# Designing a minibinder against a PTS sugar transporter subunit IIA

The target was PTS sugar transporter subunit IIA from Actinomycetes, possibly one domain of the full protein.

Target sequence: MKGKKSSVSSMLTGGAAAGGAAASAGAVAAGDHQGPIHKIVFACDAGMGSSAMGASVLRRKIQAAGFGDVTVVNKAISNLQDEFDLIITHQDLADRAGPRVPSAVLVTVDNFINSPKYDQVVELLESTNRDGGTDQHAAAAAPAAGAAGAAAGAGAAAGPATSDLLSRESIVLEGSARSRDEAITEAGRLLVASGSVDPSYVDAMHERERSVSTYVGNLLAIPHGTNEAKSAIKKTTLSFVRYPQGIDWNGNEVKFAVGIAGMGDDHLALLQQLAGIFLDEAKVARLEAATSADNVPALLSEVDV

Starting binder, 66 residues: EMRVTFELDGRTVTIYMRRRGRRKDVRVYVDGKKAIFLSVMESKDTYKFTFFFKGRIYNVILRKRR

The two are predicted to dock like this:
Amino acid sequence: MKGKKSSVSSMLTGGAAAGGAAASAGAVAAGDHQGPIHKIVFACDAGMGSSAMGASVLRRKIQAAGFGDVTVVNKAISNLQDEFDLIITHQDLADRAGPRVPSAVLVTVDNFINSPKYDQVVELLESTNRDGGTDQHAAAAAPAAGAAGAAAGAGAAAGPATSDLLSRESIVLEGSARSRDEAITEAGRLLVASGSVDPSYVDAMHERERSVSTYVGNLLAIPHGTNEAKSAIKKTTLSFVRYPQGIDWNGNEVKFAVGIAGMGDDHLALLQQLAGIFLDEAKVARLEAATSADNVPALLSEVDV
Amino acid sequence: EMRVTFELDGRTVTIYMRRRGRRKDVRVYVDGKKAIFLSVMESKDTYKFTFFFKGRIYNVILRKRR
């Protein structure tokens, strides 16, 4: 039996779309040119916020699985060029991002911090890069992995730590908001009250949520403003609001709204730190159980084993 | 919930899709076995589903029903 009963033949023969579910040949786009995947990009609508968090999470998983030669970067959709093997984006952005990189395998997620798609991408790489489609020359036994996780506590190089950017007055363990929009306003007003942003930044945070939600998984939302609103930021600052009973965030449960005002490159560094913290279920449970605002910076500063 | 079944390369493919607000929840089965769903792109008249099964990536374009 030949696996090449190709819908291409069907298409050529007749354009006989009568009753056929597919109008064009799946075989034409079957991905036969999908050799090893070496370049992965996370794409987002504006800014680098949530996509940087997803890129950090995936990069960790890829390196732990031994694919250290695979690069993961993040870019705005407007800056995409068709130079990547695989693209990851939010499902709301697929119709805009996909056409920019028609040569890439498109993968969509519905959140960036805890998507099952990341484990599935690793499974895809096992098939494309190791089992059959790999460039097998350098398959030496040694872990080519960038020693992910190995030096866990050592890498605190640049950027301000989240614990340092979070004043007592910007921590609320029993937030008053009862809806997504109220929670965004509450987190944003703490940033305004700290003197870190102009009041207009709160409106920009709402505008940002409307393009692609700032819910990132694991009970966390990271409301922040649009790129155009960065001029309203006077200094890099966070706010932290806990909702013990949860907020419905477009069908997702959020117990932590962390407002972010990041100047320059601080924004990405903060997101990477928050991803590391909120991937750790034990730390999330301790944040849920915290009884004093003083506990929050301590928990955010712990580099855990 | 949309459900479409068709044959591709001698295998039976079934795609389920449910909208939940702005989200599309998709499941793909090939000969009854679950495949890895990767993405769906929607255009005016079509959907393009991308999934991975047994070492191969498939792109399937389906026409929307009216």
């Amino acid at each position: 039996m030949k696996g090449k009963k190709s819908s291409v033949s069907s298409m050529l023969t007749g354009g006989a779309a009568a009753g056929g579910a597919a109008a064009s040949a799946g075989a034409v786009a079957a991905g036969d040119h999908q050799g090893p995947i070496h370049k992965i990009v996370f794409a987002c609508d504006a800014g680098m916020g949530s996509s940087a968090m997803g890129a950090s999470v995936l990069r960790r998983k890829i390196q732990a699985a031994g694919f250290g030669d695979v690069t993961v970067v993040n870019k705005a959709i407007s800056n995409l060029q068709d130079e990547f093997d695989l693209i990851i984006t939010h499902q709301d952005l697929a119709d805009r991002a996909g056409p920019r990189v028609p040569s890439a395998v498109l993968v969509t997620v519905d959140n960036f911090i805890n998507s099952p798609k990341y484990d599935q991408v690793v499974e895809l790489l096992e098939s494309t890069n190791r089992d059959g489609g790999t460039d097998q020359h350098a398959a030496a036994a040694a872990p080519a992995a960038g020693a992910a996780g190995a030096a866990a506590g050592a890498g605190a190089a640049a950027g301000p730590a989240t614990s340092d950017l979070l004043s007592r007055e910007s921590i609320v363990l029993e937030g008053s908001a009862r809806s997504r929009d109220e929670a965004i306003t509450e987190a944003g007003r703490l940033l305004v009250a700290s003197g870190s942003v102009d009041p207009s930044y709160v409106d920009a945070m709402h505008e940002r949520e409307r393009s692609v939600s700032t819910y990132v998984g694991n009970l966390l939302a990271i409301p922040h403003g649009t790129n155009e609103a960065k001029s309203a930021i006077k200094k890099t600052t966070l706010s932290f609001v806990r909702y013990p009973q949860g907020i419905d965030w477009n069908g997702n449960e959020v117990k932590f709204a962390v407002g972010i005002a990041g100047m320059g490159d601080d924004h990405l560094a903060l997101l990477q730190q928050l991803a590391g913290i909120f991937l750790d279920e034990a730390k999330v449970a301790r944040l849920e159980a915290a009884t004093s605002a003083d506990n929050v910076p301590a928990l955010l500063s712990e580099v855990d084993v | 919930e949309m459900r479409v079944t068709f044959e591709l390369d001698g295998r039976t493919v079934t795609i389920y899709m449910r909208r939940r607000g702005r989200r599309k929840d998709v499941r793909v089965y090939v000969d009854g076995k679950k495949a890895i769903f990767l993405s769906v792109m929607e255009s005016k008249d079509t959907y393009k589903f991308t999934f991975f099964f047994k070492g191969r990536i498939y792109n399937v374009i389906l026409r929307k029903r009216r």

The site centered on the target strand V105–T108, flanked by helical surfaces at Q91–P99 and K117–S127. Binder L38 and S39 hydrogen bonded to that strand's backbone. Binder M41 lay against target P99 and L106, while binder F52 and I57 covered target L124.

All structures and binding effects described here were computed rather than measured. Each round mutated the best design so far, and mutations always refer to the binder.

## The central strand and the Q91 edge

Round 1 made D9R/L38I. D9 had no lasting target contact, whereas L38 rested on target V107 and hydrogen bonded through its backbone to target T108 and K117. The pair was predicted to weaken binding greatly and was discarded. No reliable placement of the binder emerged, so there were no new contacts to read. Isoleucine branches closer to the backbone than leucine and may have disturbed the strand pairing, but the charge reversal at position 9 could also have been responsible.

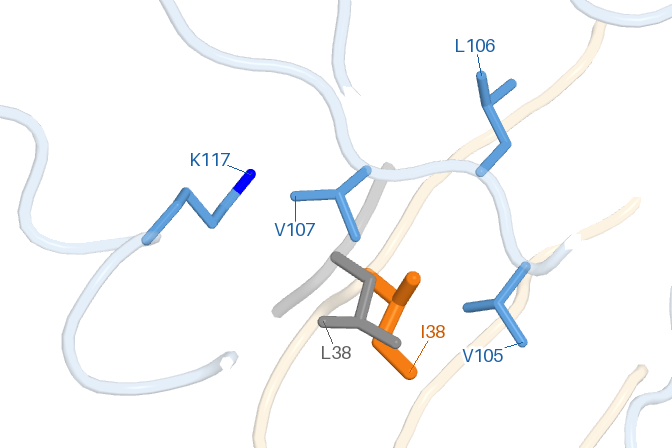
L38I beside target V105, L106, V107 and K117, with the old side chain gray, the new one orange and target residues blue. Here and below, any dashes link polar atoms that lie close in one sampled model; the description keeps to bonds found in a majority of the models.

Round 2 tested R23Q/L62W. R23 lay against target Q91, formed a salt bridge with target D110 and hydrogen bonded to target N252; L62 had no steady partner. The variant scored level with the starting design and was not kept. The binder moved, with Q23 only grazing target Q91 and D110, and W62 brushing target A25 and A27. The arginine's polar bonds may have been worth little, as is common where water competes for them.

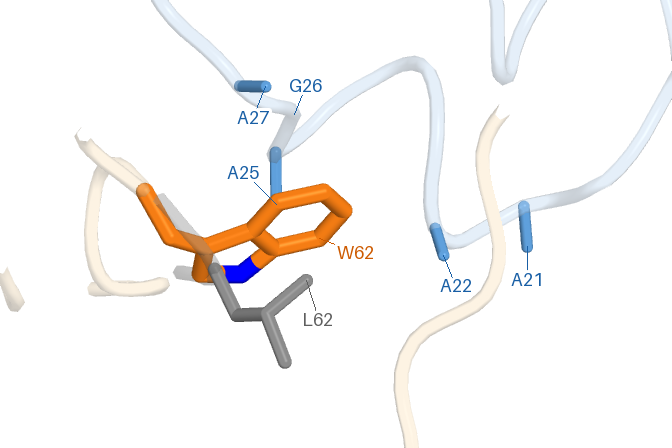
L62W near target A21, A22, A25, G26 and A27.

Round 3 changed the same arginine and its neighbor with R23N/K24Y. K24 had a backbone hydrogen bond to target Q91. Predicted binding was essentially unchanged, and the starting design stayed. In a shifted arrangement, N23 leaned on target D110 and Y24 on target Q91. Binder V40, M41 and G55 gained contacts, while binder L38 lost one hydrogen bond to target T108. A second replacement of R23 without net cost suggested that its salt bridge was dispensable.

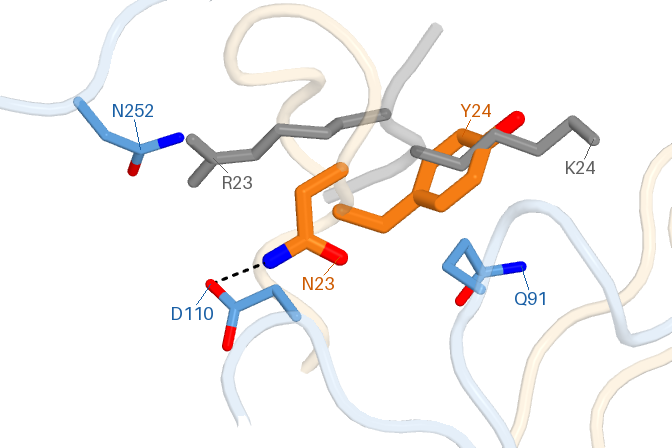
R23N/K24Y with target Q91, D110 and N252.

## The binder's last strand and the target's alanine-rich segment

Round 4 introduced I61V/R65L. I61 had only skimmed target S24, and R65 had no stable contact. These mutations were predicted to strengthen binding, and both were carried forward. The binder resettled so that V61 paired backbone to backbone with target V28 and packed against it. L65 met target A23 and S24, and the backbone of binder G55 bonded to target S127. Valine favors strands, and leucine plausibly suited this small-residue, uncharged segment better than arginine, although their contributions could not be separated.

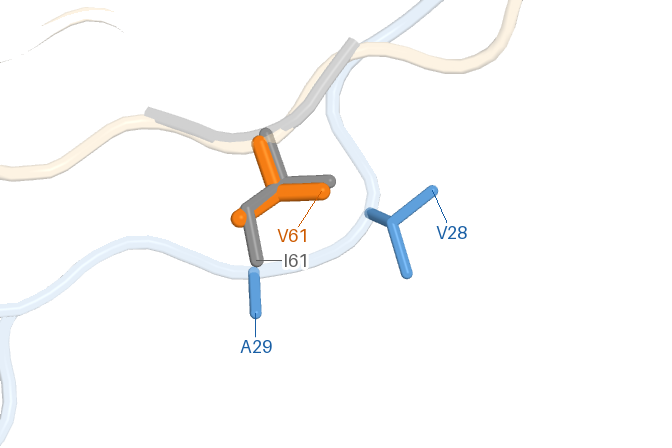
I61V near target V28 and A29, with the old binder superimposed on the new pose.

Round 5 combined L8I/V60F/L62T/R63W. L8 contacted target V8, and L62 target A27. V60 lightly touched target A27, A29 and A30, as R63 did target S24 and G26. The combination scored below the best design so far and was dropped. F60 spread over target G26–V28, I8 reached target V28 and W63 met target A25, while T62 made only glancing contacts. Binder V61 exchanged its backbone partner, target V28, for A27, and binder G55 lost its bond to target S127. The added bulk may have pushed the strands into a less suitable alignment.

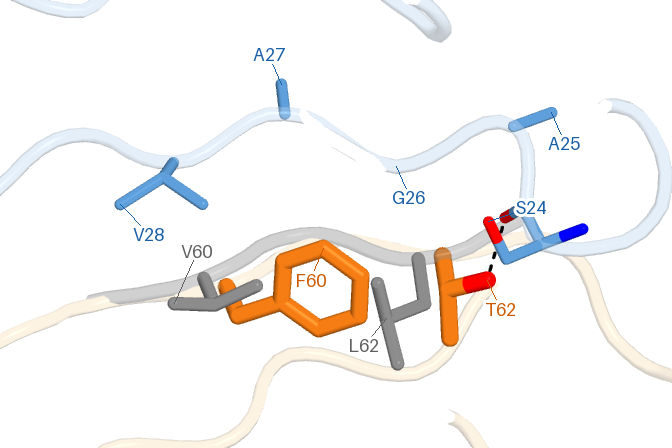
V60F/L62T along target S24–V28, with the old binder superimposed on the new pose.

Round 6 made L8Y/F37L/I57F/L62Y. L8 and L62 began as in the previous round, and F37 just reached target K117 and Q120. I57 paired with the backbone of target H33 and nestled against target H33, V105 and L124. The variant was predicted to bind more weakly and was set aside. F57 added contacts with target I37 and T128, Y8 lay on target V28 and A30, Y62 met target S9, and L37 remained peripheral. However, the binder shifted, losing hydrogen bonds from its L38 to target T108 and its E42 to target D95. The larger rings may have gained local contact at the expense of overall fit.

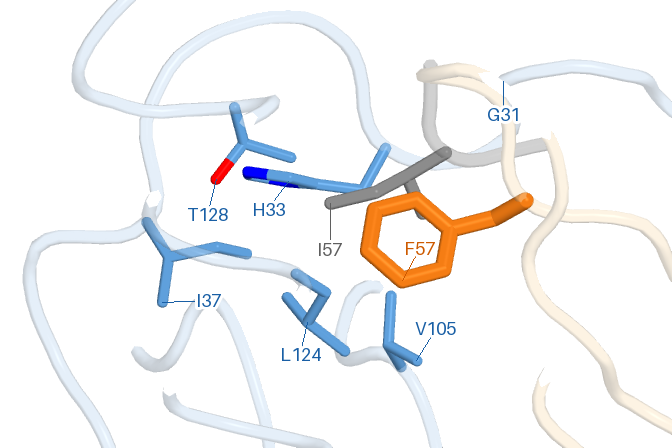
I57F among target H33, I37, V105, L124 and T128.

In round 7 the mutations were Y47S/V60Y. Y47 had no persistent contact, and V60 sat loosely by target A27, A29 and A30. The change was computed to be unfavorable and was not retained. S47 made no steady contact either, while Y60 covered target G26–V28 as the phenylalanine had. The binder moved and lost the same two hydrogen bonds as in round 6. Both aromatic residues tried at position 60 thus accompanied displacement, suggesting a poor fit, though removing Y47 might also have affected the binder's fold.

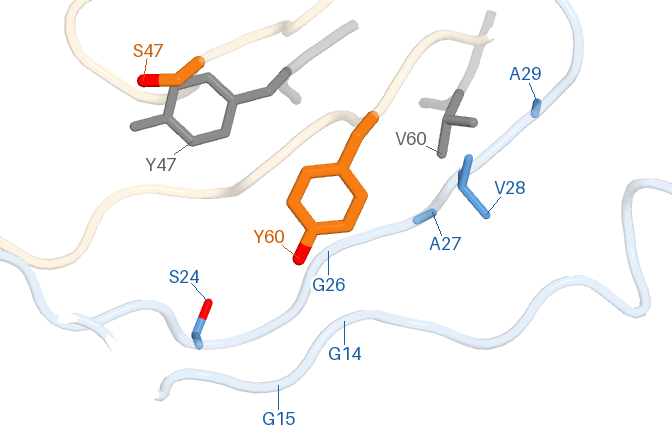
Y47S/V60Y, with target residues including G26, A27, V28 and A29.

## Around target V105 and L106

Round 8 tested S39G/N59K. S39 touched target L106 and hydrogen bonded to its backbone, and N59 paired with the backbone of target G31. The variant scored above its parent and became the best design so far. K59 kept the pairing, lay across target V105 and bonded to the backbone of target S103. G39 had only faint contacts, but binder T50 now bonded to the backbone of target L106, and binder Y58 met target D32. One bond from binder L38 to target T108 was lost. Lysine probably offered both a nonpolar stem for the valine and a donor able to reach a carbonyl, while glycine may have made room for T50.

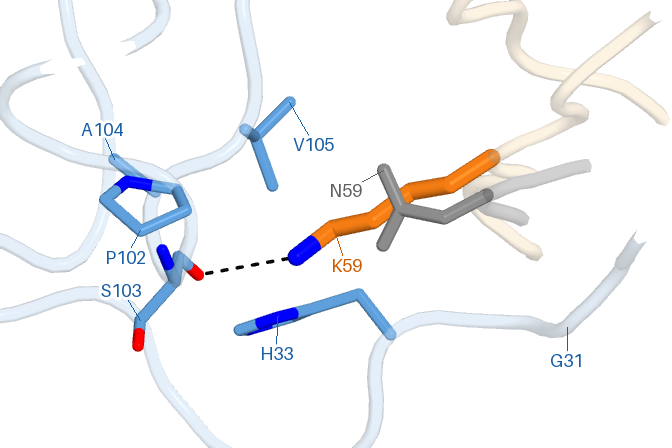
N59K with target G31, H33, S103 and V105.

Round 9 introduced L8K/V40F. L8 now rested on target A30, and V40 was in marginal contact with target A94, L106 and T108. The pair was predicted to impair binding and was rejected. K8 touched target L12 and A30, and F40 made a backbone hydrogen bond to target T108. These contacts did not explain the decline.

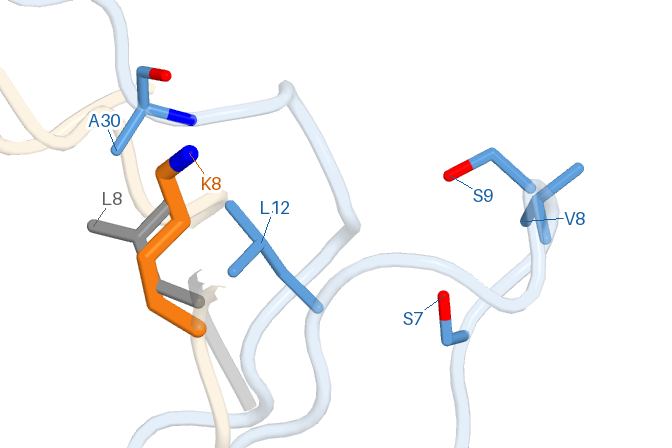
L8K near target V8, S9, L12 and A30.

Round 10 made E1S/T50S. E1 grazed target G20, while T50 both touched target L106 and bonded to its backbone. The effect was computed to be neutral, so neither mutation was kept at this stage. S1 had no steady contact, and S50 preserved the hydrogen bond without the packing. The hydroxyl at position 50 therefore seemed more useful than the methyl group.

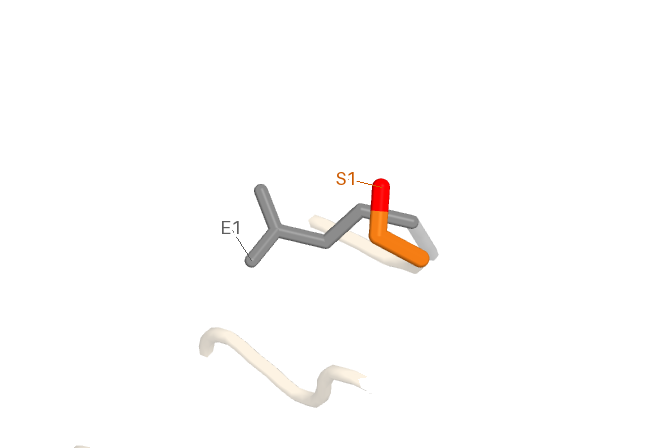
E1S, with no target residue close enough to be drawn.

Round 11 paired M41D/K59T. M41 lay against target A94, G98, P99 and L106, and K59 held its contacts with target G31, S103 and V105. The variant was predicted to bind much more weakly and was discarded. D41 touched only target A94 and L106, T59 kept only the backbone pairing, and binder F6 left target A27. A carboxylate on a nonpolar patch near target D95 was probably costly, and threonine was too short to replace the lysine's reach. Either could have dominated.

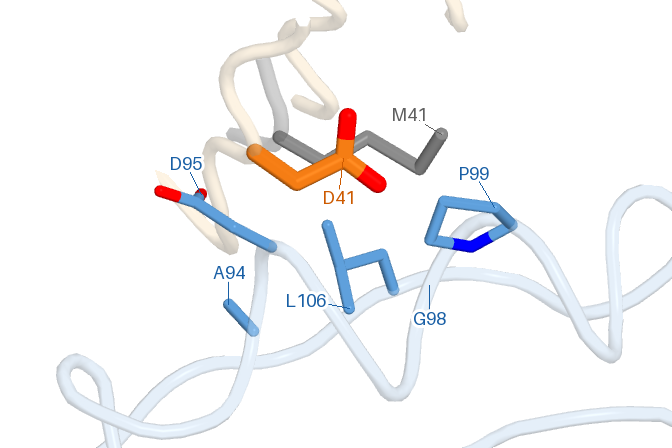
M41D facing target A94, D95, G98, P99 and L106.

## The outer strands and their neighbors

Round 12 examined E7L/L8S. E7 contacted target M11, and L8 target A30. This design scored far below the best design so far and was abandoned. L7 scarcely reached target A30, and S8 lost steady contact. As the binder shifted, its K59 left target S103 and V105, and its V61 no longer paired with target V28. A small polar residue at position 8 may have removed support for the last strand, although E7L was not tested separately.

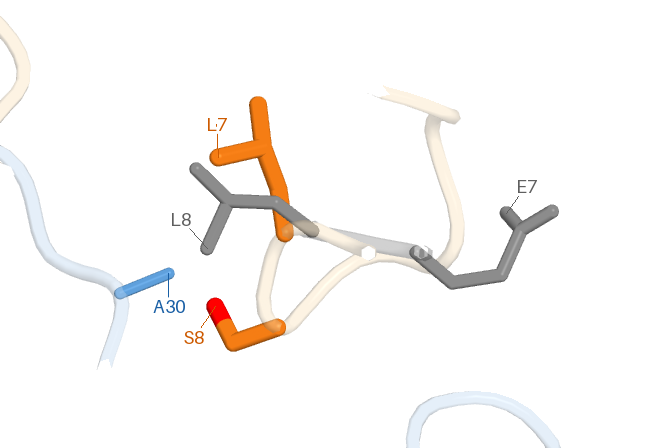
E7L/L8S near target A30, with the old binder superimposed on the new pose.

Round 13 combined F6V/K24A/R63Q/L65T. F6 lay on target A27, K24 brushed target Q91 and D95, and L65 rested on target S24. R63 paired with the backbone of target G26 and touched target V28. Together the mutations were predicted to weaken binding, and none was kept. A24 and Q63 made backbone hydrogen bonds to target Q91 and S24, respectively, but V6 and T65 made only light contacts. Binder K59 again lost target S103 and V105. Reduced nonpolar coverage of the alanine-rich segment may have loosened the neighboring interface.

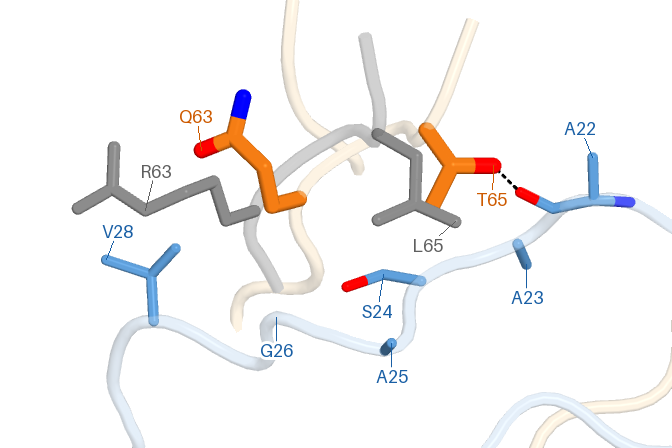
R63Q/L65T along target A22–G26 and V28.

Round 14 made E1S/G39S/R56K/K59N, which included reversing round 8. E1 was near target G20, G39 was near target L106–T108, and R56 formed a salt bridge with target D32. K59 engaged target G31, S103 and V105. The set was computed to be strongly unfavorable and was dropped. In the displaced binder, S1 grazed target A16, K56 had no steady partner and N59 bonded to target D32. S39 regained its bond to target L106, while binder T50 lost its own, as though the two hydroxyls competed. Binder I57 also lost its pairing with target H33. Undoing round 8 and breaking the salt bridge probably both contributed.

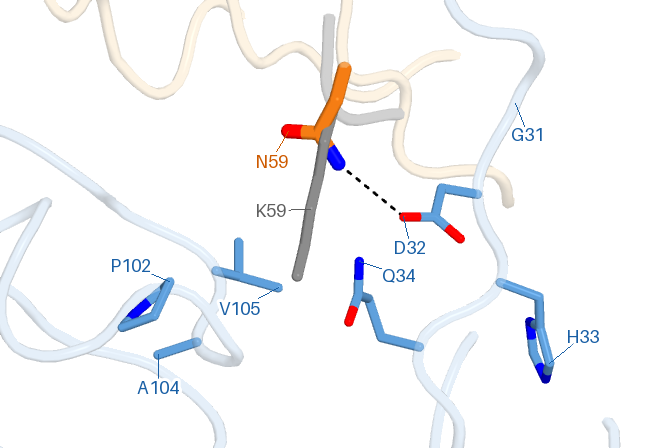
K59N near target G31, D32, H33 and V105.

Round 15 introduced M41A/K48R/T50S/R63Y. M41 covered target A94, G98, P99 and L106, and K48 bonded to the backbone of target P102. T50 engaged target L106, and R63 target G26 and V28. The variant was predicted to bind more tightly, and all four mutations were kept. A41 touched only target A94, while R48 lay against target P102 and bonded to the backbones of target G98, V101 and A104. S50 retained its hydrogen bond. With the binder repositioned, Y63 paired with target G26 and A27, and binder V61 gave up target V28. Arginine's several donors likely suited the carbonyls at the helix end, perhaps using space vacated by methionine, but no mutation was isolated.

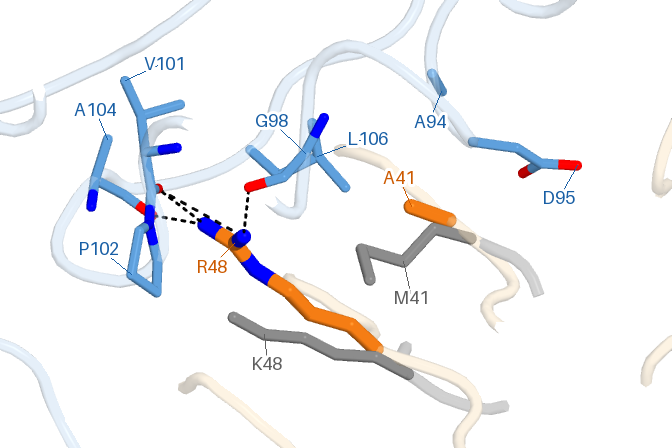
M41A/K48R with target A94, G98, V101, P102 and A104.

## The complete interface

The round 15 design was the best overall. It scored far above the start, with a confidently predicted interface, and carried S39G/M41A/K48R/T50S/N59K/I61V/R63Y/R65L.

Final binder: EMRVTFELDGRTVTIYMRRRGRRKDVRVYVDGKKAIFLGVAESKDTYRFSFFFKGRIYKVVLYKLR

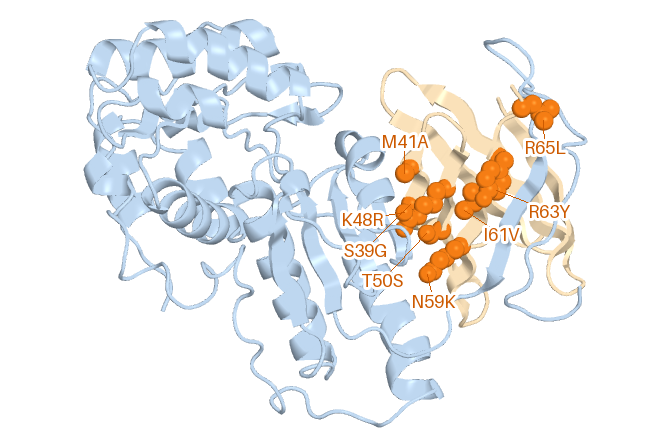
The final complex, with the target pale blue, the binder pale orange and side chains that differ from the start as orange spheres.

The predictions favored backbone pairing along two stretches of the target. Binder L38 and G39 paired with target T108 and L106, while binder I57, K59, V61, Y63 and L65 ran along target H33 back to S24. Nonpolar side chains supported this framework: binder F6 and L8 on target V28 and A30, and binder F52 and I57 on target L124.

The favored polar side chains mostly addressed the target's backbone: arginine at binder position 48, lysine at 59 and a small hydroxyl at 50, with glycine at 39 apparently leaving room. Binder R56 supplied a salt bridge to target D32, whereas the original one from binder R23 appeared expendable. Position 41 accommodated methionine or alanine.

The predictions disfavored designs with aspartate at binder position 41, a shorter side chain at 59, an aromatic ring at 57 or 60, isoleucine at 38, or any of the replacements tried for L8. Each came with other mutations, so these cautions remain inferences. Across the rounds, extra bulk was often unhelpful when it displaced existing hydrogen bonds.